# Side-chain requirements for a minibinder against a HalOD1 domain

The target is the HalOD1 output domain-containing protein.

Target sequence: MCTQSHAAGDETGYDPTTGTYHATFEPTAPDDSVVVAIVTAVATATNRSVTALEPLYWTVDAESLAVLLASSPTDPIEVAFTYEDCRVTVSSHGTVVVDPSE

Starting minibinder sequence: QSESSVEWIKEALKKFFEKYDIDYTEEEVEEMFNIIVDFFKDGRPGSAGYEELRERLSSMSEEALLALALFISRYGKPIARALRRA

Folding the sequences together gives this model.
Amino acid sequence: MCTQSHAAGDETGYDPTTGTYHATFEPTAPDDSVVVAIVTAVATATNRSVTALEPLYWTVDAESLAVLLASSPTDPIEVAFTYEDCRVTVSSHGTVVVDPSE
Amino acid sequence: QSESSVEWIKEALKKFFEKYDIDYTEEEVEEMFNIIVDFFKDGRPGSAGYEELRERLSSMSEEALLALALFISRYGKPIARALRRA
């Protein structure tokens, strides 16, 4: 239930049941969309600006991640890691889930 | 000999800014490239290089700073590799 004053806050998919933030990206091409989705979702989840976060490439090889997710393996792939004290899970179906409780 | 091997960084930066509809001049691109080179030469997590990058870019718009931060997150590994090889 949206009891918050921000009825127009639809920029990110916040799930109050789990306390996690959700974003989407296009997984069919290894481009910058997955990196943008991860970094902006973490910035939102931590209430910080993107420029205040460490560069993602210090935590995970962004190019390799994008290529892996776009490779279209037989079964769906999920990759999980910790970035800025958030648990981040990225899927080859184009979803990013950020759990800031970590 | 590999001067052209790093030229792709400037072109990638331009395309990145264009994708996010952020204006730039050739002078700004040259300045950002020099800052990136310095960042990768001295920068590590928590180093003075990262703070220097933020300081030198303080005159840029908020949108440009955001784009550059995302660019570094996306291309950091290949940039580091290219600059180390030179």

All structures and binding outcomes here are computed predictions, not experimental measurements.

## 1. Variant K19M/R74K/P78V

In the starting design, the first incumbent, K19 forms a salt bridge with target D32, R74 lies against target D32 and V35, and P78 grazes target E63. Note on K19M/R74K/P78V: predicted binding goes down, and the edits are discarded.

K74 and V78 keep the old contacts, whereas M19 rests on target D31. Losing the charge pair with D32 is a plausible cause, though it is not isolated.

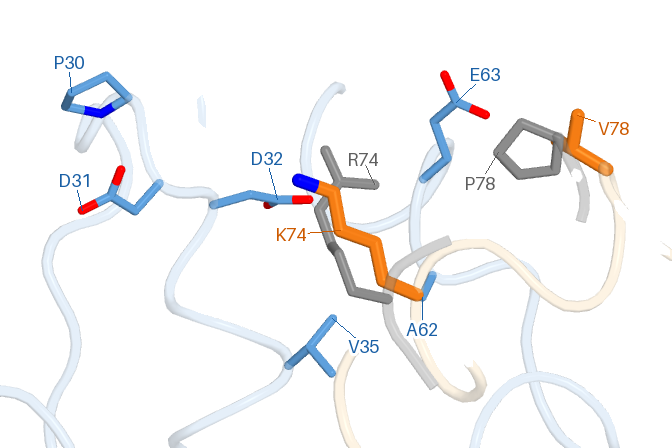
R74K and P78V near target D32, V35 and E63, with old side chains gray, new ones orange and target residues blue. These views use one predicted model apiece and draw its polar contacts as dashes; only those that persist from model to model count as bonds in the text.

## 2. Variant R44L/I72G/R81Y

Binder R44, in a loop, brushes target W58; on helix 4, I72 sits against target P55 and Y57, while R81 has no steady partner. With R44L/I72G/R81Y in place, the target is predicted to be engaged worse than by the incumbent, which stands.

No reliable binding pose emerges. Glycine removes the side chain that met target Y57 and tends to destabilize helices, making I72G the likeliest contributor.

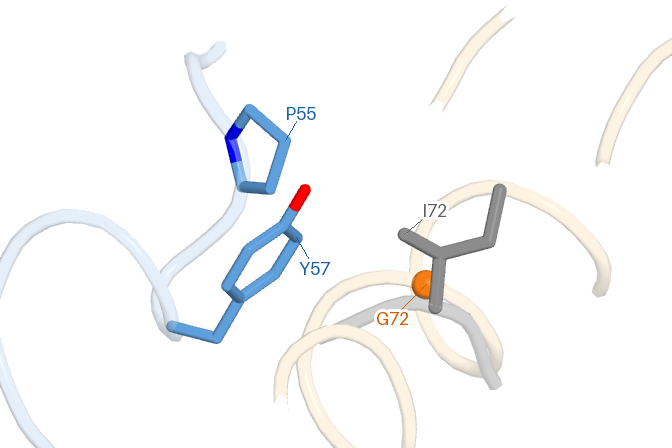
I72G beside target P55 and Y57.

## 3. Variant R54N/R74A/K77L

R54, on binder helix 3, only skims target T51. On helix 4, R74 contacts target D32 and V35, and K77 contacts target D61. With R54N/R74A/K77L, this binder is predicted to grip the target far better, and it becomes the incumbent.

N54 remains marginal, A74 keeps target V35, and L77 reaches target Y57 as well as D61. Binder Y75 gains a hydrogen bond to target D32, and binder Y20 and L70 add target V36 and T40 respectively, although L66 eases off target V50. A small residue at 74 may let the helix settle while leucine covers the tyrosine ring, but the gain belongs to the edits jointly.

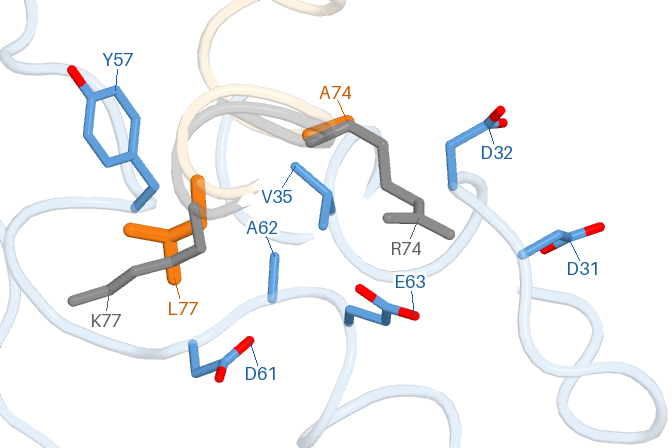
R74A and K77L with target D32, V35, Y57 and D61.

## 4. Variant N54I/A82L

Binder N54 hardly reaches target T51, and A82, late in helix 4, makes no lasting contact. Introducing N54I/A82L increases the binder's predicted affinity, and both edits are carried forward.

I54 now packs against target T51, while L82 stays clear of the target and binder I72 loses target P55. Isoleucine plausibly suits the threonine's methyl group, although an indirect effect of L82 cannot be excluded.

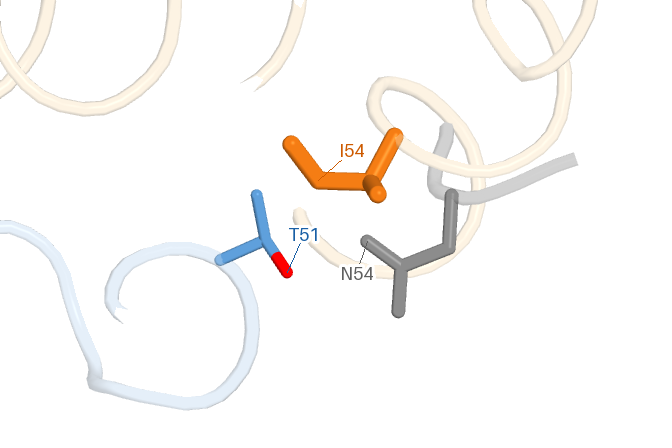
N54I next to target T51.

## 5. Variant L66F/G76K/L77K

Along binder helix 4, L66 lightly touches target S49, V50 and T51, G76 grazes target Y57, and L77 covers target Y57 and D61. The binder is modified through L66F/G76K/L77K, and its predicted affinity falls sharply. The incumbent is retained.

The variant cannot be placed with confidence. Lysine at 77 reverses part of the earlier successful change, and a long side chain at 76 may not fit where glycine did.

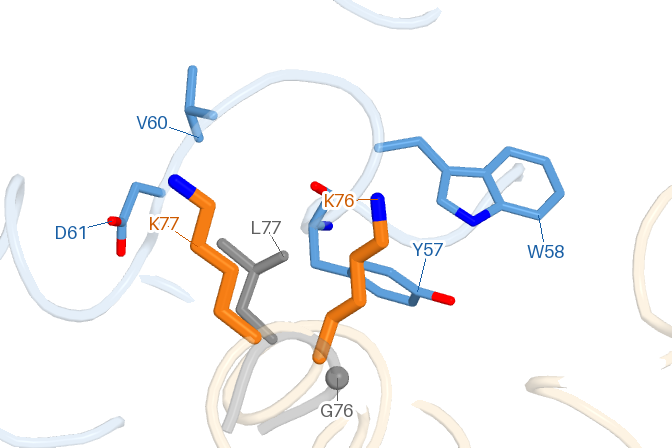
L77K and G76K laid onto the earlier design's pose, near target Y57, W58 and D61.

## 6. Variant Y20N/P45H/I72V

Y20, on binder helix 1, hydrogen-bonds to target D32 and leans on target V36. Loop residue P45 skims target Y57 and W58, and I72 rests on that same tyrosine. Note on Y20N/P45H/I72V: computed binding goes down, so the edits are dropped.

N20 loses steady contact, while H45 and V72 touch what their predecessors did. The shorter side chains at 20 and 72 may bury less surface, but the cost cannot be assigned to one edit.

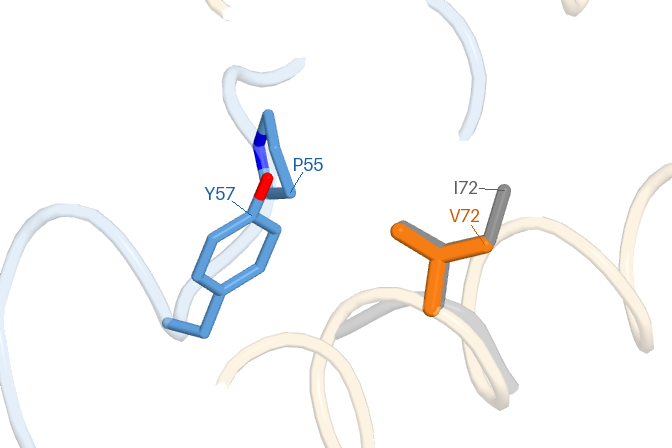
I72V beside target P55 and Y57.

## 7. Variant Y20K/L66V/G76N

Binder Y20 engages target D32 and V36, whereas L66 and G76 lie at the fringes of target V50 and Y57 respectively. With Y20K/L66V/G76N in place, the target is expected to be engaged far worse than by the incumbent, which remains.

There is no dependable pose to inspect. Replacing G76 again accompanies a large loss, suggesting limited room there, although the other edits could contribute.

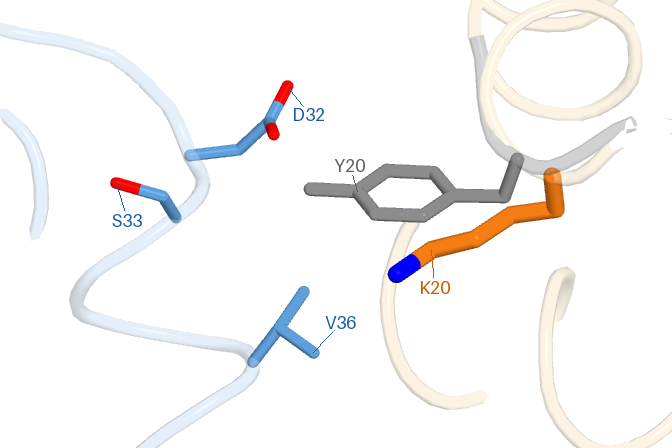
Y20K superimposed on the earlier design's pose, with target D32, S33 and V36.

## 8. Variant P45A/L70V/G76N

L70, on binder helix 4, nestles among target V36, V39, T40 and V50; P45 and G76 make only glancing contact around target Y57. With P45A/L70V/G76N, this binder is predicted to grip the target far worse and is set aside.

Its position on the target is uncertain. Valine may be too short to fill the largely nonpolar patch, but the recurrence of G76N confounds that reading.

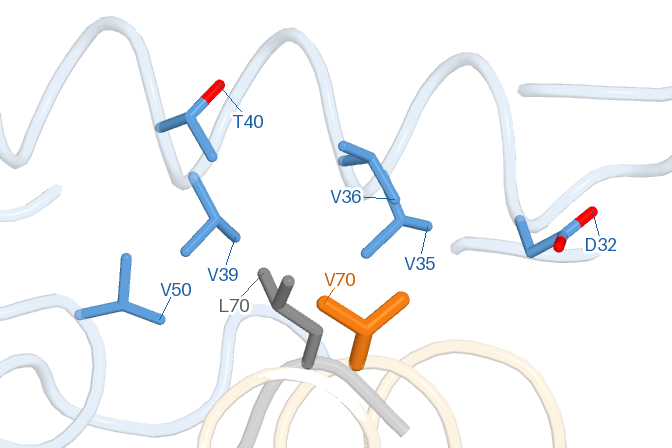
L70V among target V36, V39, T40 and V50.

## 9. Variant L66M/R81Y

In the incumbent, L66 brushes target S49, V50 and T51, and R81 forms a salt bridge with target E63. Introducing L66M/R81Y leaves predicted affinity about unchanged, and the incumbent stays.

M66 settles onto target V50, while Y81 has no stable partner. Either the added packing offsets the lost salt bridge or neither matters much.

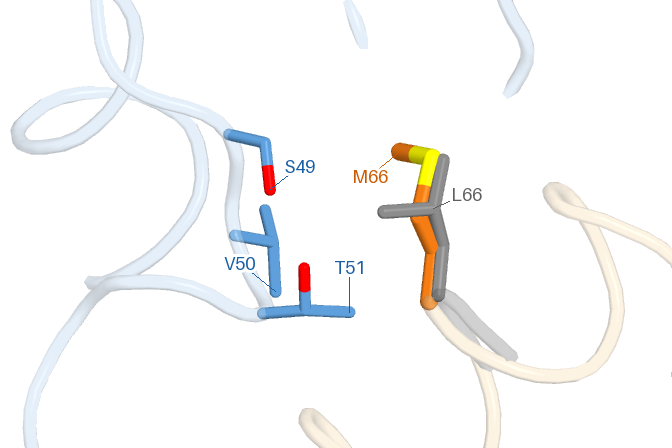
L66M near target S49, V50 and T51.

## 10. Variant L65M/L70F/I72A

On binder helix 4, L65 meets target T51, L70 fills the patch around target V39, and I72 meets target Y57. The binder is altered through L65M/L70F/I72A, and its computed affinity falls steeply, so none of these edits is kept.

No trustworthy complex results. Phenylalanine may overfill the site that leucine occupies, while alanine probably gives up packing against the target tyrosine.

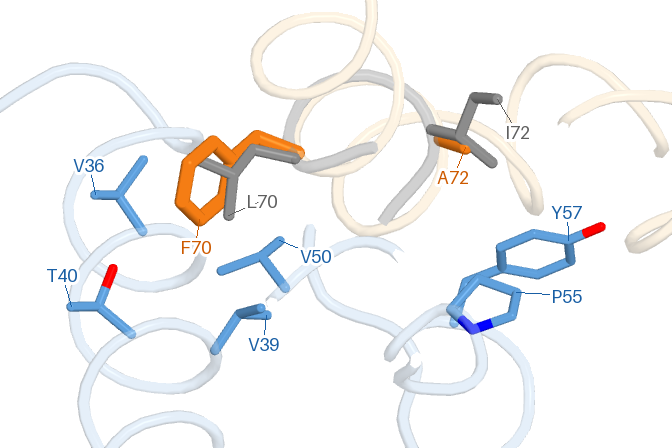
L70F and I72A with target V36, V39, V50 and Y57.

## 11. Variant F16L/F40H

F16, on binder helix 1, lies against target D32, and F40, on helix 2, against target Y57. Note on F16L/F40H: predicted binding goes far down, and the incumbent keeps both phenylalanines.

The binding pose is unresolved. Leucine removes an aromatic ring and histidine is smaller and more polar, so the edits could weaken the interface or the packing among the binder's own helices.

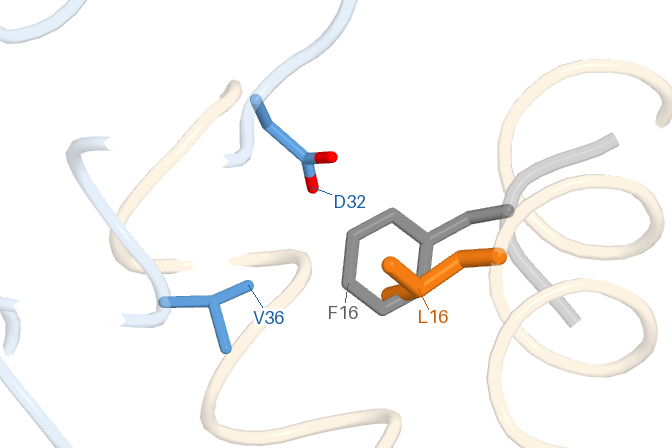
F16L near target D32 and V36.

## 12. Variant Y50K/L77F

Y50, on binder helix 3, rests on target P55 and W58, and L77 on target Y57 and D61. With Y50K/L77F in place, modelled engagement of the target is far worse than by the incumbent, which is retained.

K50 instead lies along target A52, L53 and E54, hydrogen-bonding to the L53 backbone and forming a salt bridge with target E84. F77 keeps leucine's partners. Polar contacts carry a desolvation cost and may not repay the lost aromatic packing, though the bulk of F77 could also hurt.

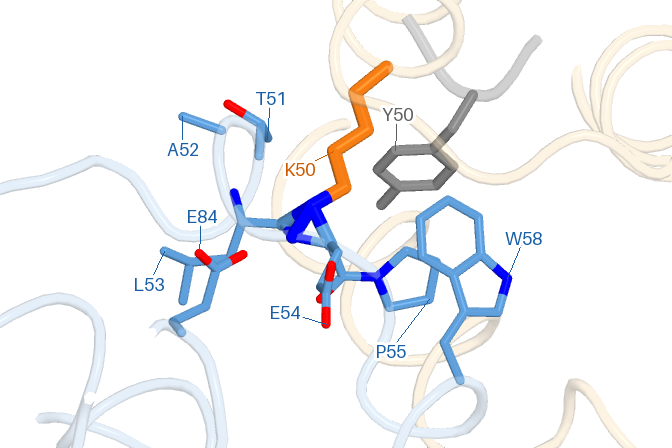
Y50K with target L53, P55, W58 and E84.

## 13. Variant Y20K/L66T

Binder Y20 hydrogen-bonds to target D32 and contacts target V36, while L66 sits loosely beside target V50. With Y20K/L66T, this binder is predicted to grip the target about the same, and it does not replace the incumbent.

K20 only grazes target V36, and T66 packs against target V50. The tyrosine's hydrogen bond thus appears dispensable, unless T66 compensates. This turns suspicion toward G76N in variant 7, and toward P45H or I72V in variant 6.

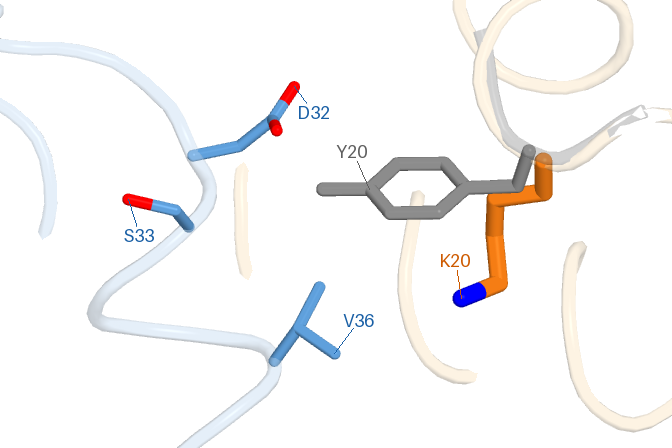
Y20K beside target D32, S33 and V36.

## 14. Variant A69T/Y75Q/G76P

Within binder helix 4, A69 touches target T51, Y75 packs against and hydrogen-bonds to target D32, and G76 skims target Y57. Introducing A69T/Y75Q/G76P greatly decreases predicted affinity, and the edits are rejected.

The variant finds no convincing placement. Proline lacks the backbone amide hydrogen that a helix uses, so it may distort the main binding helix; losing the Y75 ring could add to the damage.

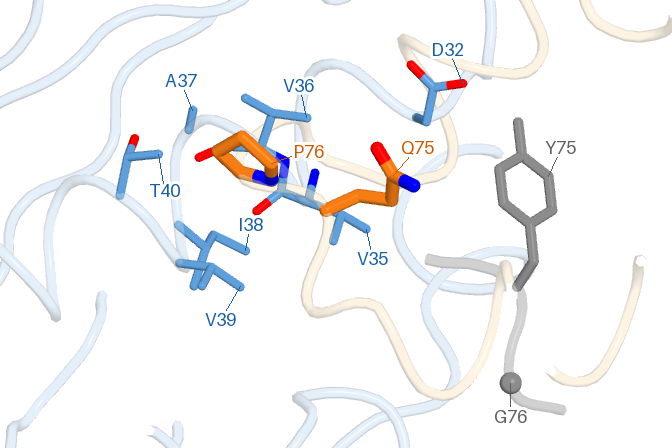
Y75Q and G76P laid onto the earlier design's pose, near target D32, V35, V36 and V39.

## 15. Variant R44P/S58R/P78K

Neither the binder's loop residues R44 and S58 nor P78 on helix 4 contacts the target consistently in the incumbent. The binder is modified through R44P/S58R/P78K, and its predicted affinity rises. This variant becomes the incumbent.

P44 and R58 remain without steady partners, and K78 only just reaches target E63, so contacts do not explain the gain. Removing a helical proline, stiffening a loop or placing positive charge near an acidic surface might each help.

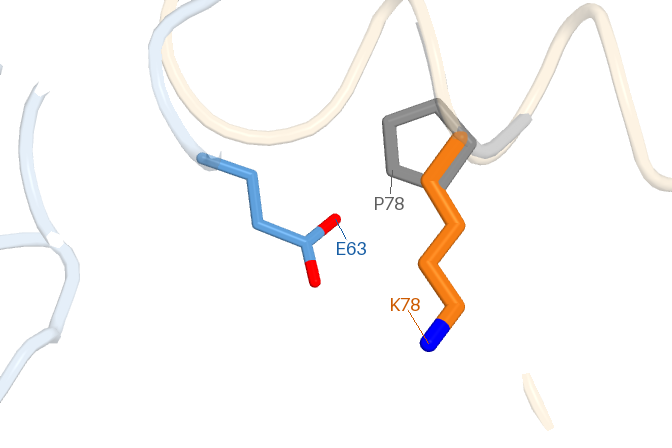
P78K near target E63.

## 16. Variant K19R/P45H/L66K

K19, on binder helix 1, forms salt bridges with target D31 and D32; P45 has no regular partner, and L66 borders target V50. Note on K19R/P45H/L66K: expected binding goes down, and the incumbent stands.

R19 keeps the bridge to target D32 but trades D31 for packing on P30. H45 makes backbone hydrogen bonds to target Y57 and W58, and K66 stays peripheral. Meanwhile binder Y50 loses target W58, and L65 loses target T51. These losses may outweigh the new contacts.

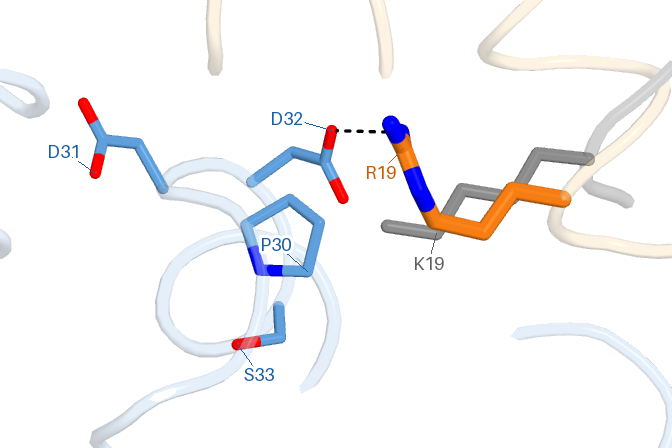
K19R with target P30, D31 and D32.

## 17. Variant F16L/S73K/K78L

S73, midway along binder helix 4, fits against target P55 and L56 and hydrogen-bonds to the L56 backbone. Binder F16 contacts target D32, and K78 brushes target E63. With F16L/S73K/K78L in place, the target is predicted to be engaged far worse than by the incumbent, which is kept.

No pose is well defined. Lysine probably cannot reproduce serine's close approach to the backbone, but F16L also appeared in an earlier large loss.

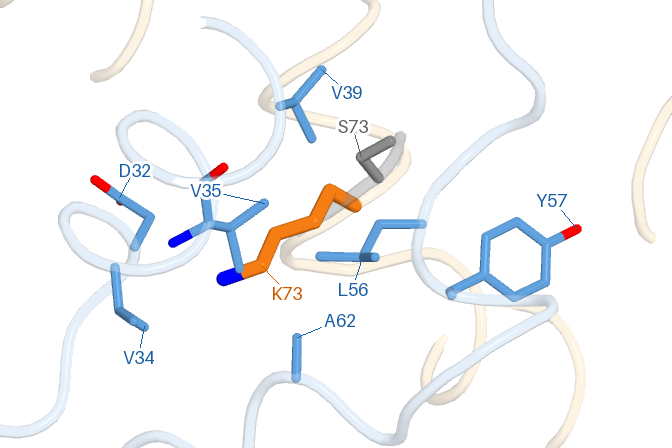
S73K overlaid on the earlier design's pose, near target V35, V39, L56 and Y57.

## 18. Variant L70I/I72M/L77E

Binder L70 occupies the patch around target V39, I72 meets target Y57, and L77 spans target Y57 and D61. With L70I/I72M/L77E, this binder is predicted to grip the target worse and is not adopted.

I70 and M72 make only faint contact, and binder Y75 loses target D32. E77 keeps leucine's partners but puts a negative charge beside target D61. Repulsion and poorer shape matching are both plausible, since isoleucine branches differently from leucine despite its equal size.

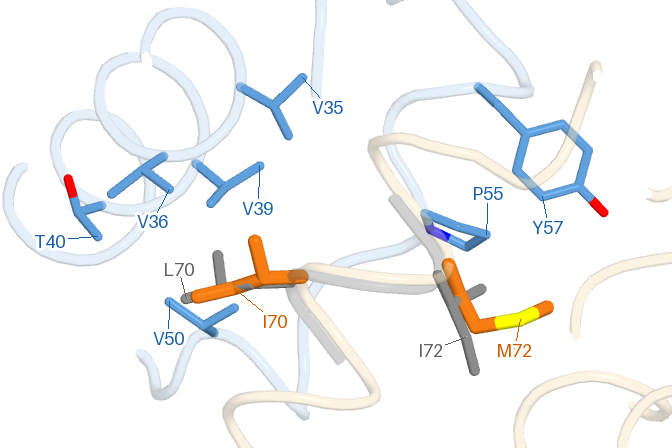
L70I and I72M with target V36, V39, V50 and Y57.

## 19. Variant F16Y/I54A/A74I

Binder F16, I54 and A74 rest on target D32, T51 and V35 respectively. Introducing F16Y/I54A/A74I sharply decreases computed affinity, and the incumbent is unchanged.

Y16 keeps target D32, A54 loses target T51, and I74 touches target D32 as well as V35. The binder shifts, giving up the bridge from K19 to target D31 and the contact of Y50 with target W58. Bulk at 74 may displace the helix while alanine at 54 removes a support.

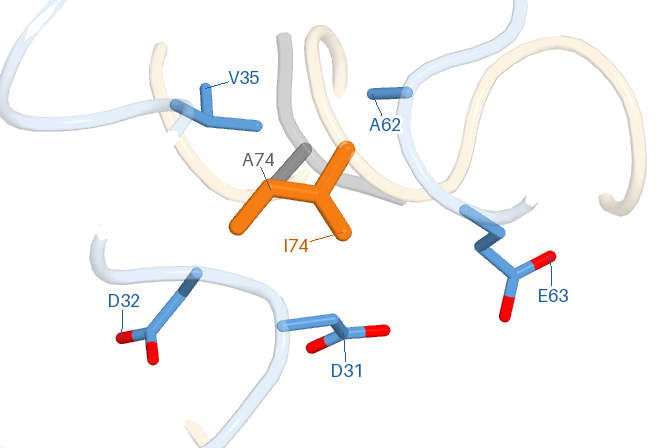
A74I near target D31, D32 and V35.

## The final design and what the target favors

The best design is variant 15, which carries R44P/R54I/S58R/R74A/K77L/P78K/A82L relative to the start. It is predicted to bind far better than the starting design, with a confidently modelled interface.

Final sequence: QSESSVEWIKEALKKFFEKYDIDYTEEEVEEMFNIIVDFFKDGPPGSAGYEELIERLRSMSEEALLALALFISAYGLKIARLLRRA

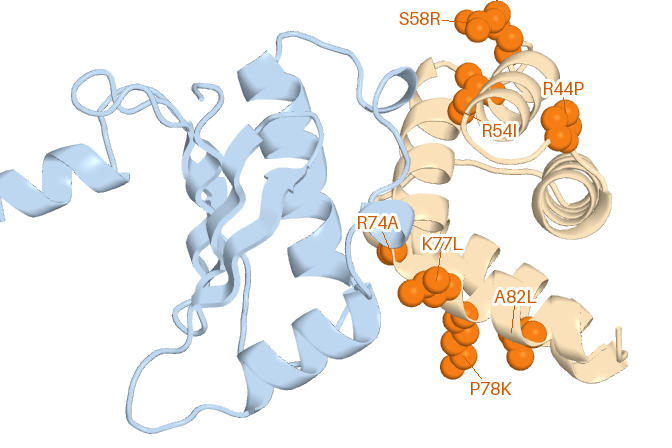
The whole final complex, with the target pale blue, the binder pale orange and side chains that differ from the start as orange spheres.

The predictions favor an interface carried by binder helix 4, although edits always came in groups and single-position preferences remain inferences. Leucine at 70 suits target V36, V39, T40 and V50, while isoleucine at 72 and leucine at 77 cover target Y57. Small residues are favored between them: serine at 73 for the target L56 backbone, alanine at 74 against target V35, and glycine at 76.

Around this core, the predictions favor aromatic residues at binder positions 16 and 75 against target D32, and at 40 and 50 against target Y57 and W58 respectively. Lysine at 19 pairs with target D31 and D32, and nonpolar residues at 54, 65 and 69 surround target T51. Binder positions 20, 66 and 81 appear more tolerant.

The predictions disfavor bulk at 73, 74 or 76, a reshaped side chain at 70, a shortened one at 72, charge at 50 or 77, and proline within helix 4. Extra hydrogen bonds or salt bridges are not expected to help when they come at the expense of close nonpolar packing.